The surface this antibody Fv covers, on a STAS/SEC14 domain-containing protein from Planococcaceae, runs from a helix rich in charged residues through a largely hydrophobic loop and onto a strand, with another helix alongside. Every structure here was computed rather than measured, and every verdict on binding is a prediction drawn from a modelled interface.

The target: MLSIVPSKDVETIAIEFEGAVTHEDAMKVDKIIQDKYVDKGQFNIYAIISEEKGASFEGLEESMRMHTEAWDHFHKFAVISSNHGEEQLVEMKRLLPNIEVKYFTLDEMNDAWEWIQE

The starting Fv: VH: EVQLVQSGAEVKKPGESLKISCKGSGYDFTSEIIGWVRQMPGKGLEWMGDILLSESKPTYSEKFKVQVTISADKSISTAYLQWSSLKASDTAMYYCARIYVDDDEDGYVLIQYWGQGTLVTVSS VL: DIVMTQTPLSLSVTPGQPASISCRSSQSLLNRNGAKNFHWYLQKPGQSPQLLIYKLSNRFSGVPDRFSGSGSGTDFTLKISRVEAEDVGVYYCSQIHRPGTTFGQGTKVEIK

Here is the predicted structure of the unmutated complex.
């Protein structure tokens, strides 16, 4: 399940999810990208993983394979979790080799916003 | 040591099918991505596509997307490049390559190791 | 898609003399260090390509220090301070942008 949450930055999509990001979950993000960013400059994603067991970006990676031009504008990916999410991103980095990715703990949520806005 | 071993040279006629292979030698990597590169006689290098072996998910260059099929068998660390109907213009050297994805913050992607090549000759 | 343009396409060098190869990208990379996915490959006669320089300027294992890479934005350069007989072959620049690697046309380096 994926929710769009308040963002501190007009160029950043803030999401929170648990478990696997499904196709339907990714459609929420796709709509924002198409509506706001497809003909604009870069955008970022600030993602909070509320439950790490079974967490994956599968639905988003599916969207990246299908909508490659829209995702060309994706610049920074801040991943916030209680533990370790970093091994999950090999496919995303293959699909989007020029993105910048940084991992943060739940105690570092403000540091994640500072990094995104650099 | 890491090696990529490709199947042997092929001599074919137009219209025949062909499947060539690339087997990775046996380190346990956290991910294996095998790419295919074409080199036409006397020409440069052209990326054709790649595949994540663990999920059998290919990605193609637009030029090659309808011309070839990239597949894998992860149980034997092998990737395949396949034509349903060869043309004389498919005559080339075909390299497989191991694509490395760095998992650090400023991660990078490169072609780390190359197979020995498979020469495919298609002639009447 | 990105186009990588190399100059010159062919270079004849007297042994011991320097060589310089230019590569220009049709688009700038979008990451902060400008070239994390920019690399050089060498294909020696009758051999497979091999990694030479990665991430713009880092020599791969076993590559002599006479090889150096530099550049920024869209303009990149490979230099060989003193060309030796073993350096003959075709040099390719490359850039990775979705969905994969784009190669330059290659620069053939020969000894006079």
């Amino acid at each position: 399940m994926l929710s769009i949450v308040p963002s501190k930055d007009v160029e950043t999509i803030a999401i929170e999810f648990e478990g696997a990001v499904t196709h339907e979950d990714a459609m929420k993000v796709d709509k924002i990208i198409q509506d706001k960013y497809v003909d604009k400059g870069q955008f970022n994603i600030y993602a909070i993983i509320s439950e790490e067991k079974g967490a994956s970006f599968e639905g988003l990676e599916e969207s990246m394979r299908m909508h490659t031009e829209a995702w060309d504008h994706f610049h920074k990916f801040a991943v916030i979790s209680s533990n370790h999410g970093e091994e999950q991103l090999v496919e995303m980095k293959r699909l989007l080799p020029n993105i910048e990715v940084k991992y943060f703990t739940l105690d570092e949520m403000n540091d994640a916003w500072e990094w995104i806005q650099e | 040591e890491v090696q990529l071993v490709q199947s042997g040279a092929e001599v074919k006629k137009p219209g025949e099918s062909l499947k060539i292979s690339c087997k990775g030698s046996g380190y346990d990597f956290t991910s294996e991505i095998i790419g295919w590169v074409r080199q036409m006689p006397g020409k440069g290098l052209e990326w054709m596509g790649d595949i994540l072996l663990s999920e059998s998910k290919p990605t193609y260059s637009e030029k090659f997307k309808v011309q070839v099929t990239i597949s894998a068998d992860k149980s034997i660390s092998t990737a395949y490049l396949q034509w349903s109907s060869l043309k004389a213009s498919d005559t080339a050297m075909y390299y497989c390559a191991r694509i490395y994805v760095d998992d650090d913050e400023d991660g990078y992607v490169l072609i780390q190791y190359w197979g020995q090549g498979t020469l495919v000759t298609v002639s009447s | 898609d990105i186009v990588m343009t190399q100059t010159p396409l062919s270079l004849s060098v007297t042994p011991g003399q320097p060589a310089s190869i230019s590569c220009r990208s049709s688009q700038s990379l979008l990451n902060r260090n400008g070239a994390k996915n920019f690399h050089w490959y060498l294909q020696k006669p009758g051999q497979s390509p091999q990694l030479l320089i990665y991430k713009l300027s880092n020599r791969f294992s076993g590559v002599p220090d006479r090889f150096s890479g530099s550049g920024s934005g869209t303009d990149f350069t490979l230099k060989i301070s003193r060309v030796e007989a073993e350096d003959v072959g075709v040099y390719y620049c490359s850039q990775i942008h979705r969905p994969g690697t784009t190669f330059g046309q290659g620069t053939k380096v020969e000894i006079k």

Residues are numbered sequentially along each chain. Those marked heavy or light belong to the binder, and all others to the target.

At the start, the first two heavy CDR loops met the helix around Val90 and Arg94, while CDR-H3 reached past Lys93 to Lys102. The light chain held the loop at Pro97 and Asn98 and extended to Asp72.

Heavy D50Q made predicted binding weaker than in the starting design. Heavy Asp50, in CDR-H2, had formed a salt bridge with Arg94, and the glutamine could not be placed reliably. A neutral amide cannot balance an arginine's charge, which probably explains the loss.

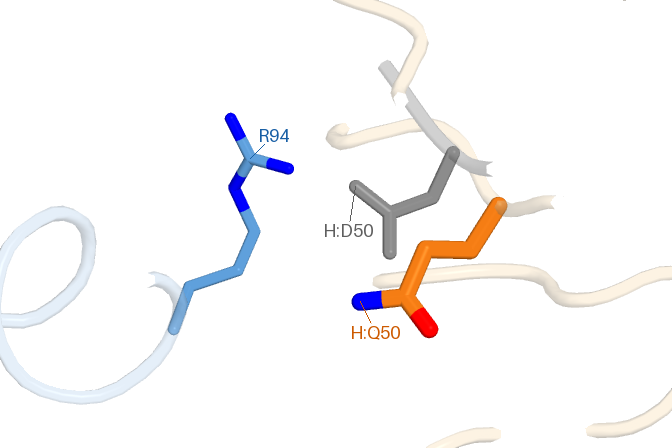
Heavy D50Q beside Arg94, with the old side chain in gray, the new one in orange and the target in blue. These views use one predicted model apiece and draw its polar contacts as dashes; a bond that most other predictions lack is treated as absent in the text.

The computed effect of heavy D102N, heavy E105S and light R98N together was a reduction in binding. Heavy Asp102 had hydrogen-bonded to Lys93 through its backbone, heavy Glu105 had paired with Lys102, and light Arg98 had paired with Asp72 while resting against Thr68, Leu95 and Leu96. None of the replacements settled into a clear position. Giving up those salt bridges was a plausible cost, though no single substitution can be blamed.

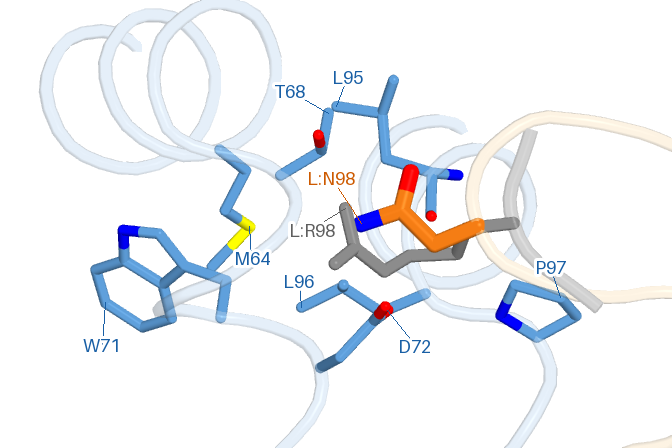
Light R98N among Thr68, Asp72, Leu95 and Leu96.

With light P99S in CDR-L3, predicted affinity increased, and this design became the running best. Neither proline nor serine touched the target consistently, but neighbouring light Arg98 gained a hydrogen bond to the backbone of Met64. Removing the rigid proline ring may have let the loop sit more comfortably.

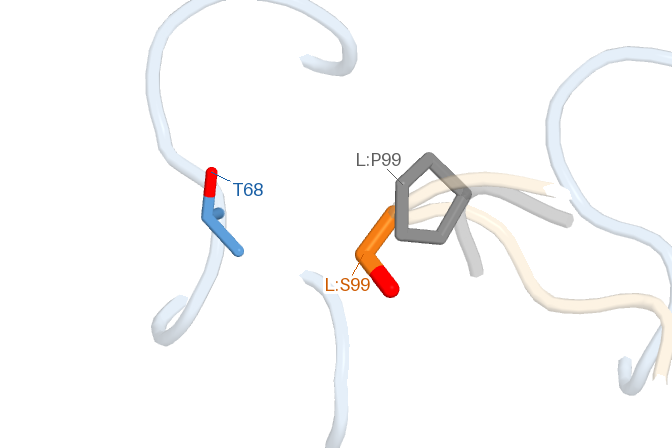
Light P99S, shown with Thr68.

The heavy E105P variant looked like a better binder in the model and was carried forward. This CDR-H3 position lost its salt bridge to Lys102 but still lay against that residue, kept its backbone-to-backbone hydrogen bond with Val101, and now reached Trp115. Proline may have held the loop in a shape suited to the strand while offering a nonpolar ring to the tryptophan. Light Arg32 also picked up His75, and light His97 met Asn98.

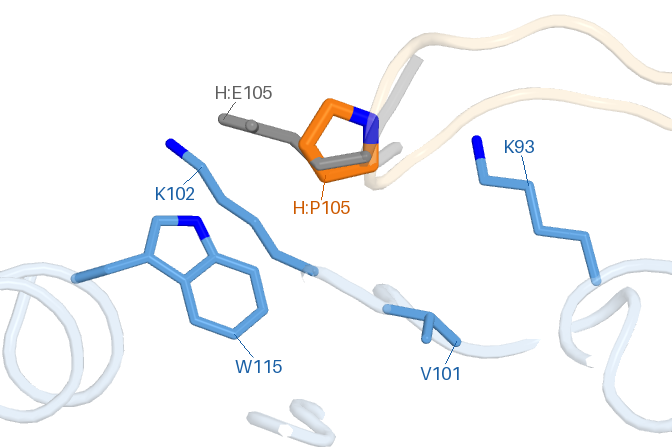
Heavy E105P with Lys93, Val101, Lys102 and Trp115.

With heavy G107W, the binder was expected to bind far less tightly. The CDR-H3 glycine had only grazed Lys93 and Pro97, and the tryptophan's placement was uncertain. There may be little room here, or the loop may need glycine's backbone freedom.

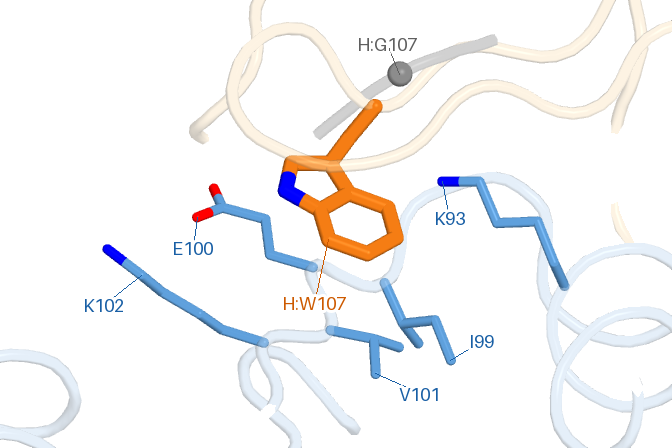
Heavy G107W with Lys93 and the stretch from Ile99 to Lys102.

Heavy P105Y weakened modelled binding. Tyrosine kept the backbone bond to Val101 and the packing against Lys102 and Trp115, so its own contacts do not explain the drop. The result fits the idea that proline contributed by shaping the loop.

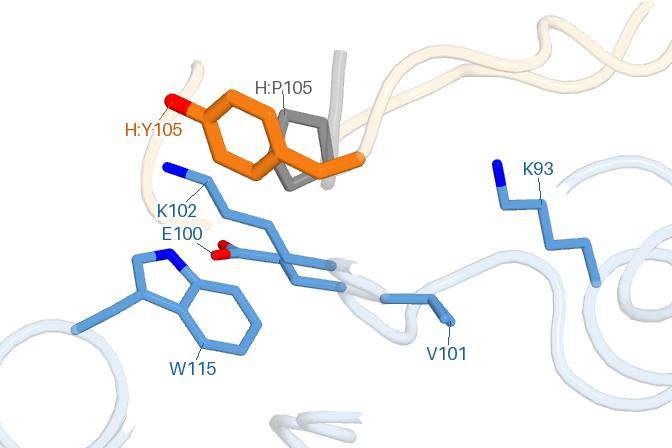
Heavy P105Y beside Val101, Lys102 and Trp115.

Judged against the running best, the predicted effect of heavy V101Y, heavy G107R and light R98Y was a large reduction in binding. Heavy Tyr101 kept the valine's contact with Lys93 and added Arg94. Light Tyr98 spread over Met64, Thr68 and the target loop, trading the Asp72 salt bridge for a hydrogen bond. Heavy Arg107 put a positive charge near Lys93, which gained a salt bridge to heavy Asp103 but lost its hydrogen bonds to the backbone of heavy residues 102 to 104. That disruption is a likely culprit, although the arginine was not tested alone.

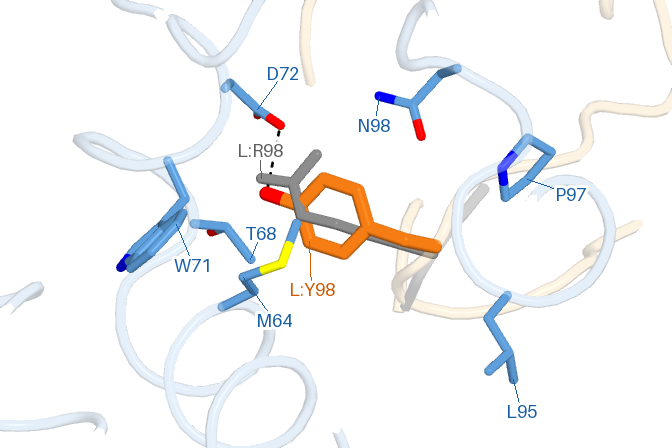
Light R98Y among Met64, Thr68, Trp71, Asp72 and Asn98.

Heavy D103L increased computed affinity and joined the running best. The aspartate had bonded to Lys93 through its backbone, whereas leucine lay against Glu86 and Leu89 on the helix. A nonpolar side chain probably suited Leu89 and avoided bringing another acid near Glu86. Lys93 also exchanged a backbone partner, heavy Asp102, for heavy Pro105.

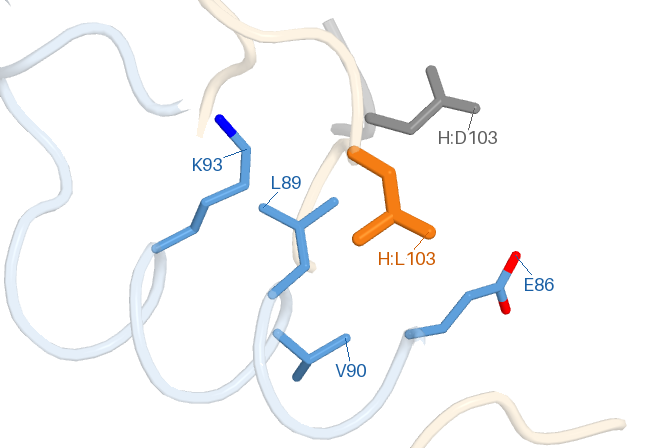
Heavy D103L with Glu86, Leu89, Val90 and Lys93.

The variant combining heavy T30G, heavy E55R and light G100Q looked like a worse binder in the prediction. Heavy Arg55 replaced an unfavourable approach to Glu87 with a salt bridge to Glu61. However, heavy Gly30 gave up the threonine's hydrogen bond and packing with Glu86, and light Gln100 only brushed Arg94. Light Arg98 also slipped off Trp71, so the losses may have outweighed the new charge pair.

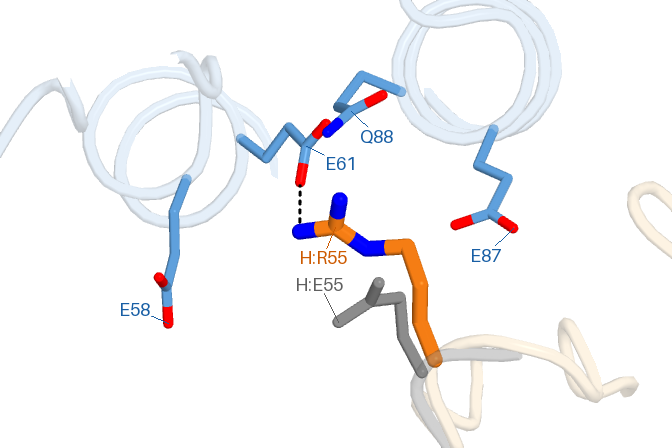
Heavy E55R with Glu58, Glu61, Glu87 and Gln88, the old binder overlaid on the new pose.

With heavy T30N, S31R and K57N, the binder was expected to bind about as tightly, and the running best stood. Heavy Asn30 lost the hold on Glu86, and heavy Arg31 rested on Val90 as serine had. Heavy Asn57 kept the backbone bond to Arg94 and added a hydrogen bond to Glu91. Gain and loss may have cancelled.

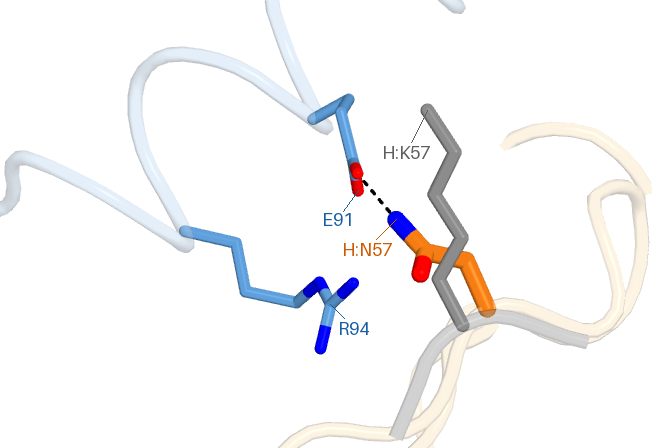
Heavy K57N beside Glu91 and Arg94.

Heavy D106P, light R98N and light S99P together made predicted binding weaker. Heavy Pro106 stayed against Glu100 and made a backbone bond to Lys93, but heavy Asp104 and heavy Pro105 lost theirs. The shorter light Asn98 touched Leu95 and Leu96 while abandoning Trp71 and Asp72, and light Pro99 reversed a substitution that had helped earlier. Any of these could have contributed.

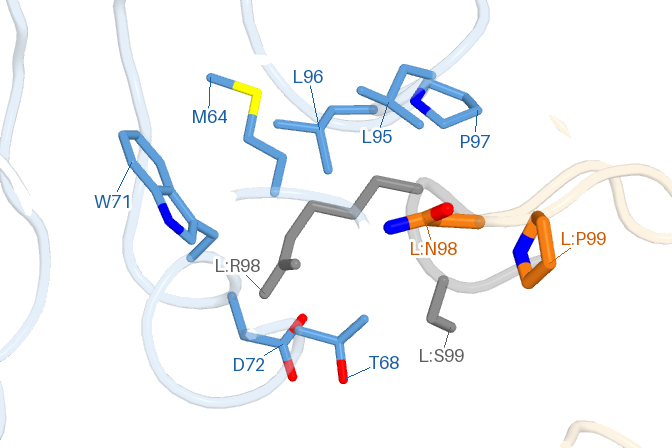
Light R98N and S99P with Trp71, Asp72, Leu95 and Leu96.

The modelled effect of heavy G107S was a reduction in binding. Serine made a hydrogen bond to Lys93, which glycine had hardly reached, so the contacts offer no obvious reason. With both a small and a large replacement faring worse, the loop probably depends on having no side chain here.

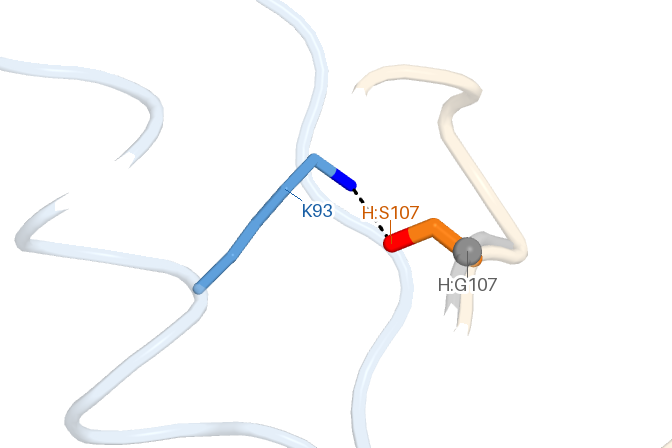
Heavy G107S next to Lys93.

With heavy S31L in CDR-H1, predicted affinity roughly matched the running best, and the serine stayed. Leucine kept the contact with Val90 and extended to Glu86 and Glu87. Those charged neighbours may have had little to offer a hydrophobic side chain.

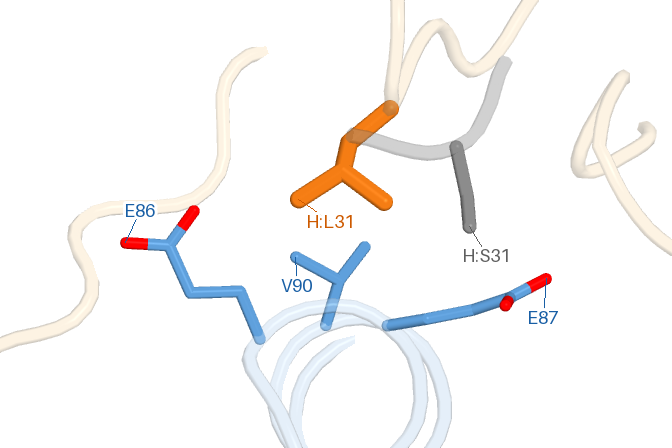
Heavy S31L with Glu86, Glu87 and Val90.

The light R98G variant looked like a worse binder in the model. Arginine had paired with Asp72, leaned on Trp71 and hydrogen-bonded to the backbones of Thr68 and Trp71. Glycine merely skimmed Leu95 and Pro97, presumably leaving the space between helix and loop unfilled.

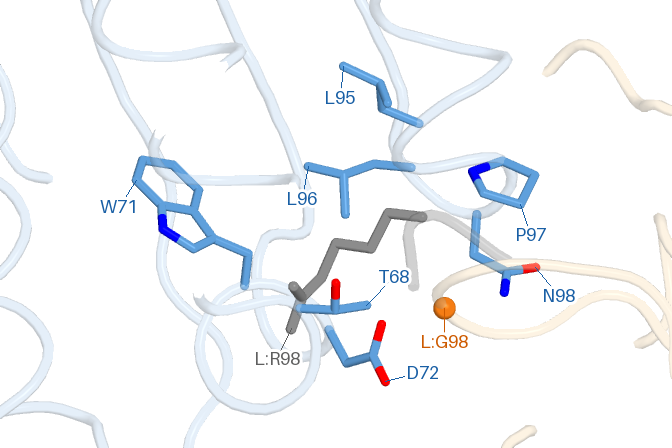
Light R98G with Thr68, Trp71, Asp72, Leu95 and Pro97.

With light L30V, R32Q and R98W, the binder was expected to bind more tightly, and all three substitutions were kept. Light Trp98 gave up the salt bridge but nestled among Met64, Thr68, Trp71, Asp72, Leu96 and Asn98, retaining the backbone bond to Asn98. Its broad ring may have filled this partly hydrophobic space better than arginine. In CDR-L1, light Gln32 settled against Asn98, shedding both a salt bridge to Glu100 and a repulsive approach to Lys76. Light Val30, like the leucine before it, had no lasting contact. Since the substitutions came together, the credit cannot be divided.

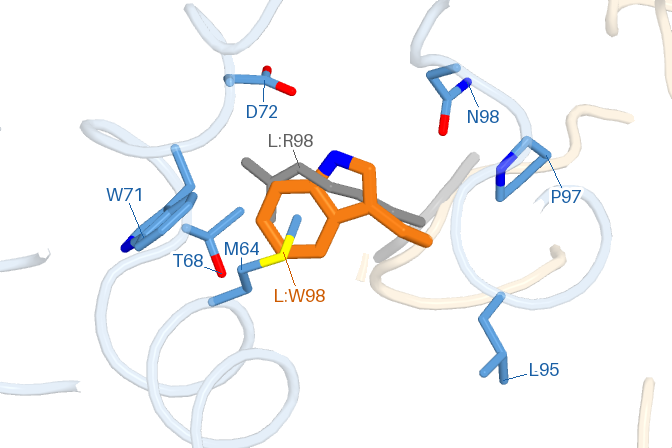
Light R98W among Met64, Thr68, Trp71, Asp72 and Asn98.

That design was the best overall, with far stronger predicted binding than the start. It carried heavy D103L and E105P together with light L30V, R32Q, R98W and P99S.

The final Fv: VH: EVQLVQSGAEVKKPGESLKISCKGSGYDFTSEIIGWVRQMPGKGLEWMGDILLSESKPTYSEKFKVQVTISADKSISTAYLQWSSLKASDTAMYYCARIYVDLDPDGYVLIQYWGQGTLVTVSS VL: DIVMTQTPLSLSVTPGQPASISCRSSQSLVNQNGAKNFHWYLQKPGQSPQLLIYKLSNRFSGVPDRFSGSGSGTDFTLKISRVEAEDVGVYYCSQIHWSGTTFGQGTKVEIK

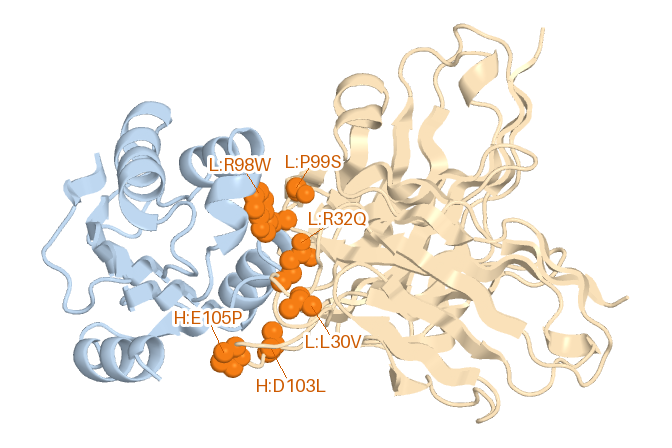
The whole final complex, with the target in pale blue, the binder in pale orange and the side chains that differ from the start as orange spheres.

For this target, the predictions favour an acid at heavy 50 to pair with Arg94, and a CDR-H3 whose backbone can bond to Lys93 and Val101. That loop did best with leucine at heavy 103 against Leu89, proline at heavy 105 near Trp115, and glycine at heavy 107. On the light chain, they favour a large side chain at 98 that reaches Trp71 and Asp72, with tryptophan in the best combination, and serine rather than proline at light 99. They argue against neutralising heavy 50, shrinking light 98 or adding a side chain at heavy 107, even one that makes a new hydrogen bond.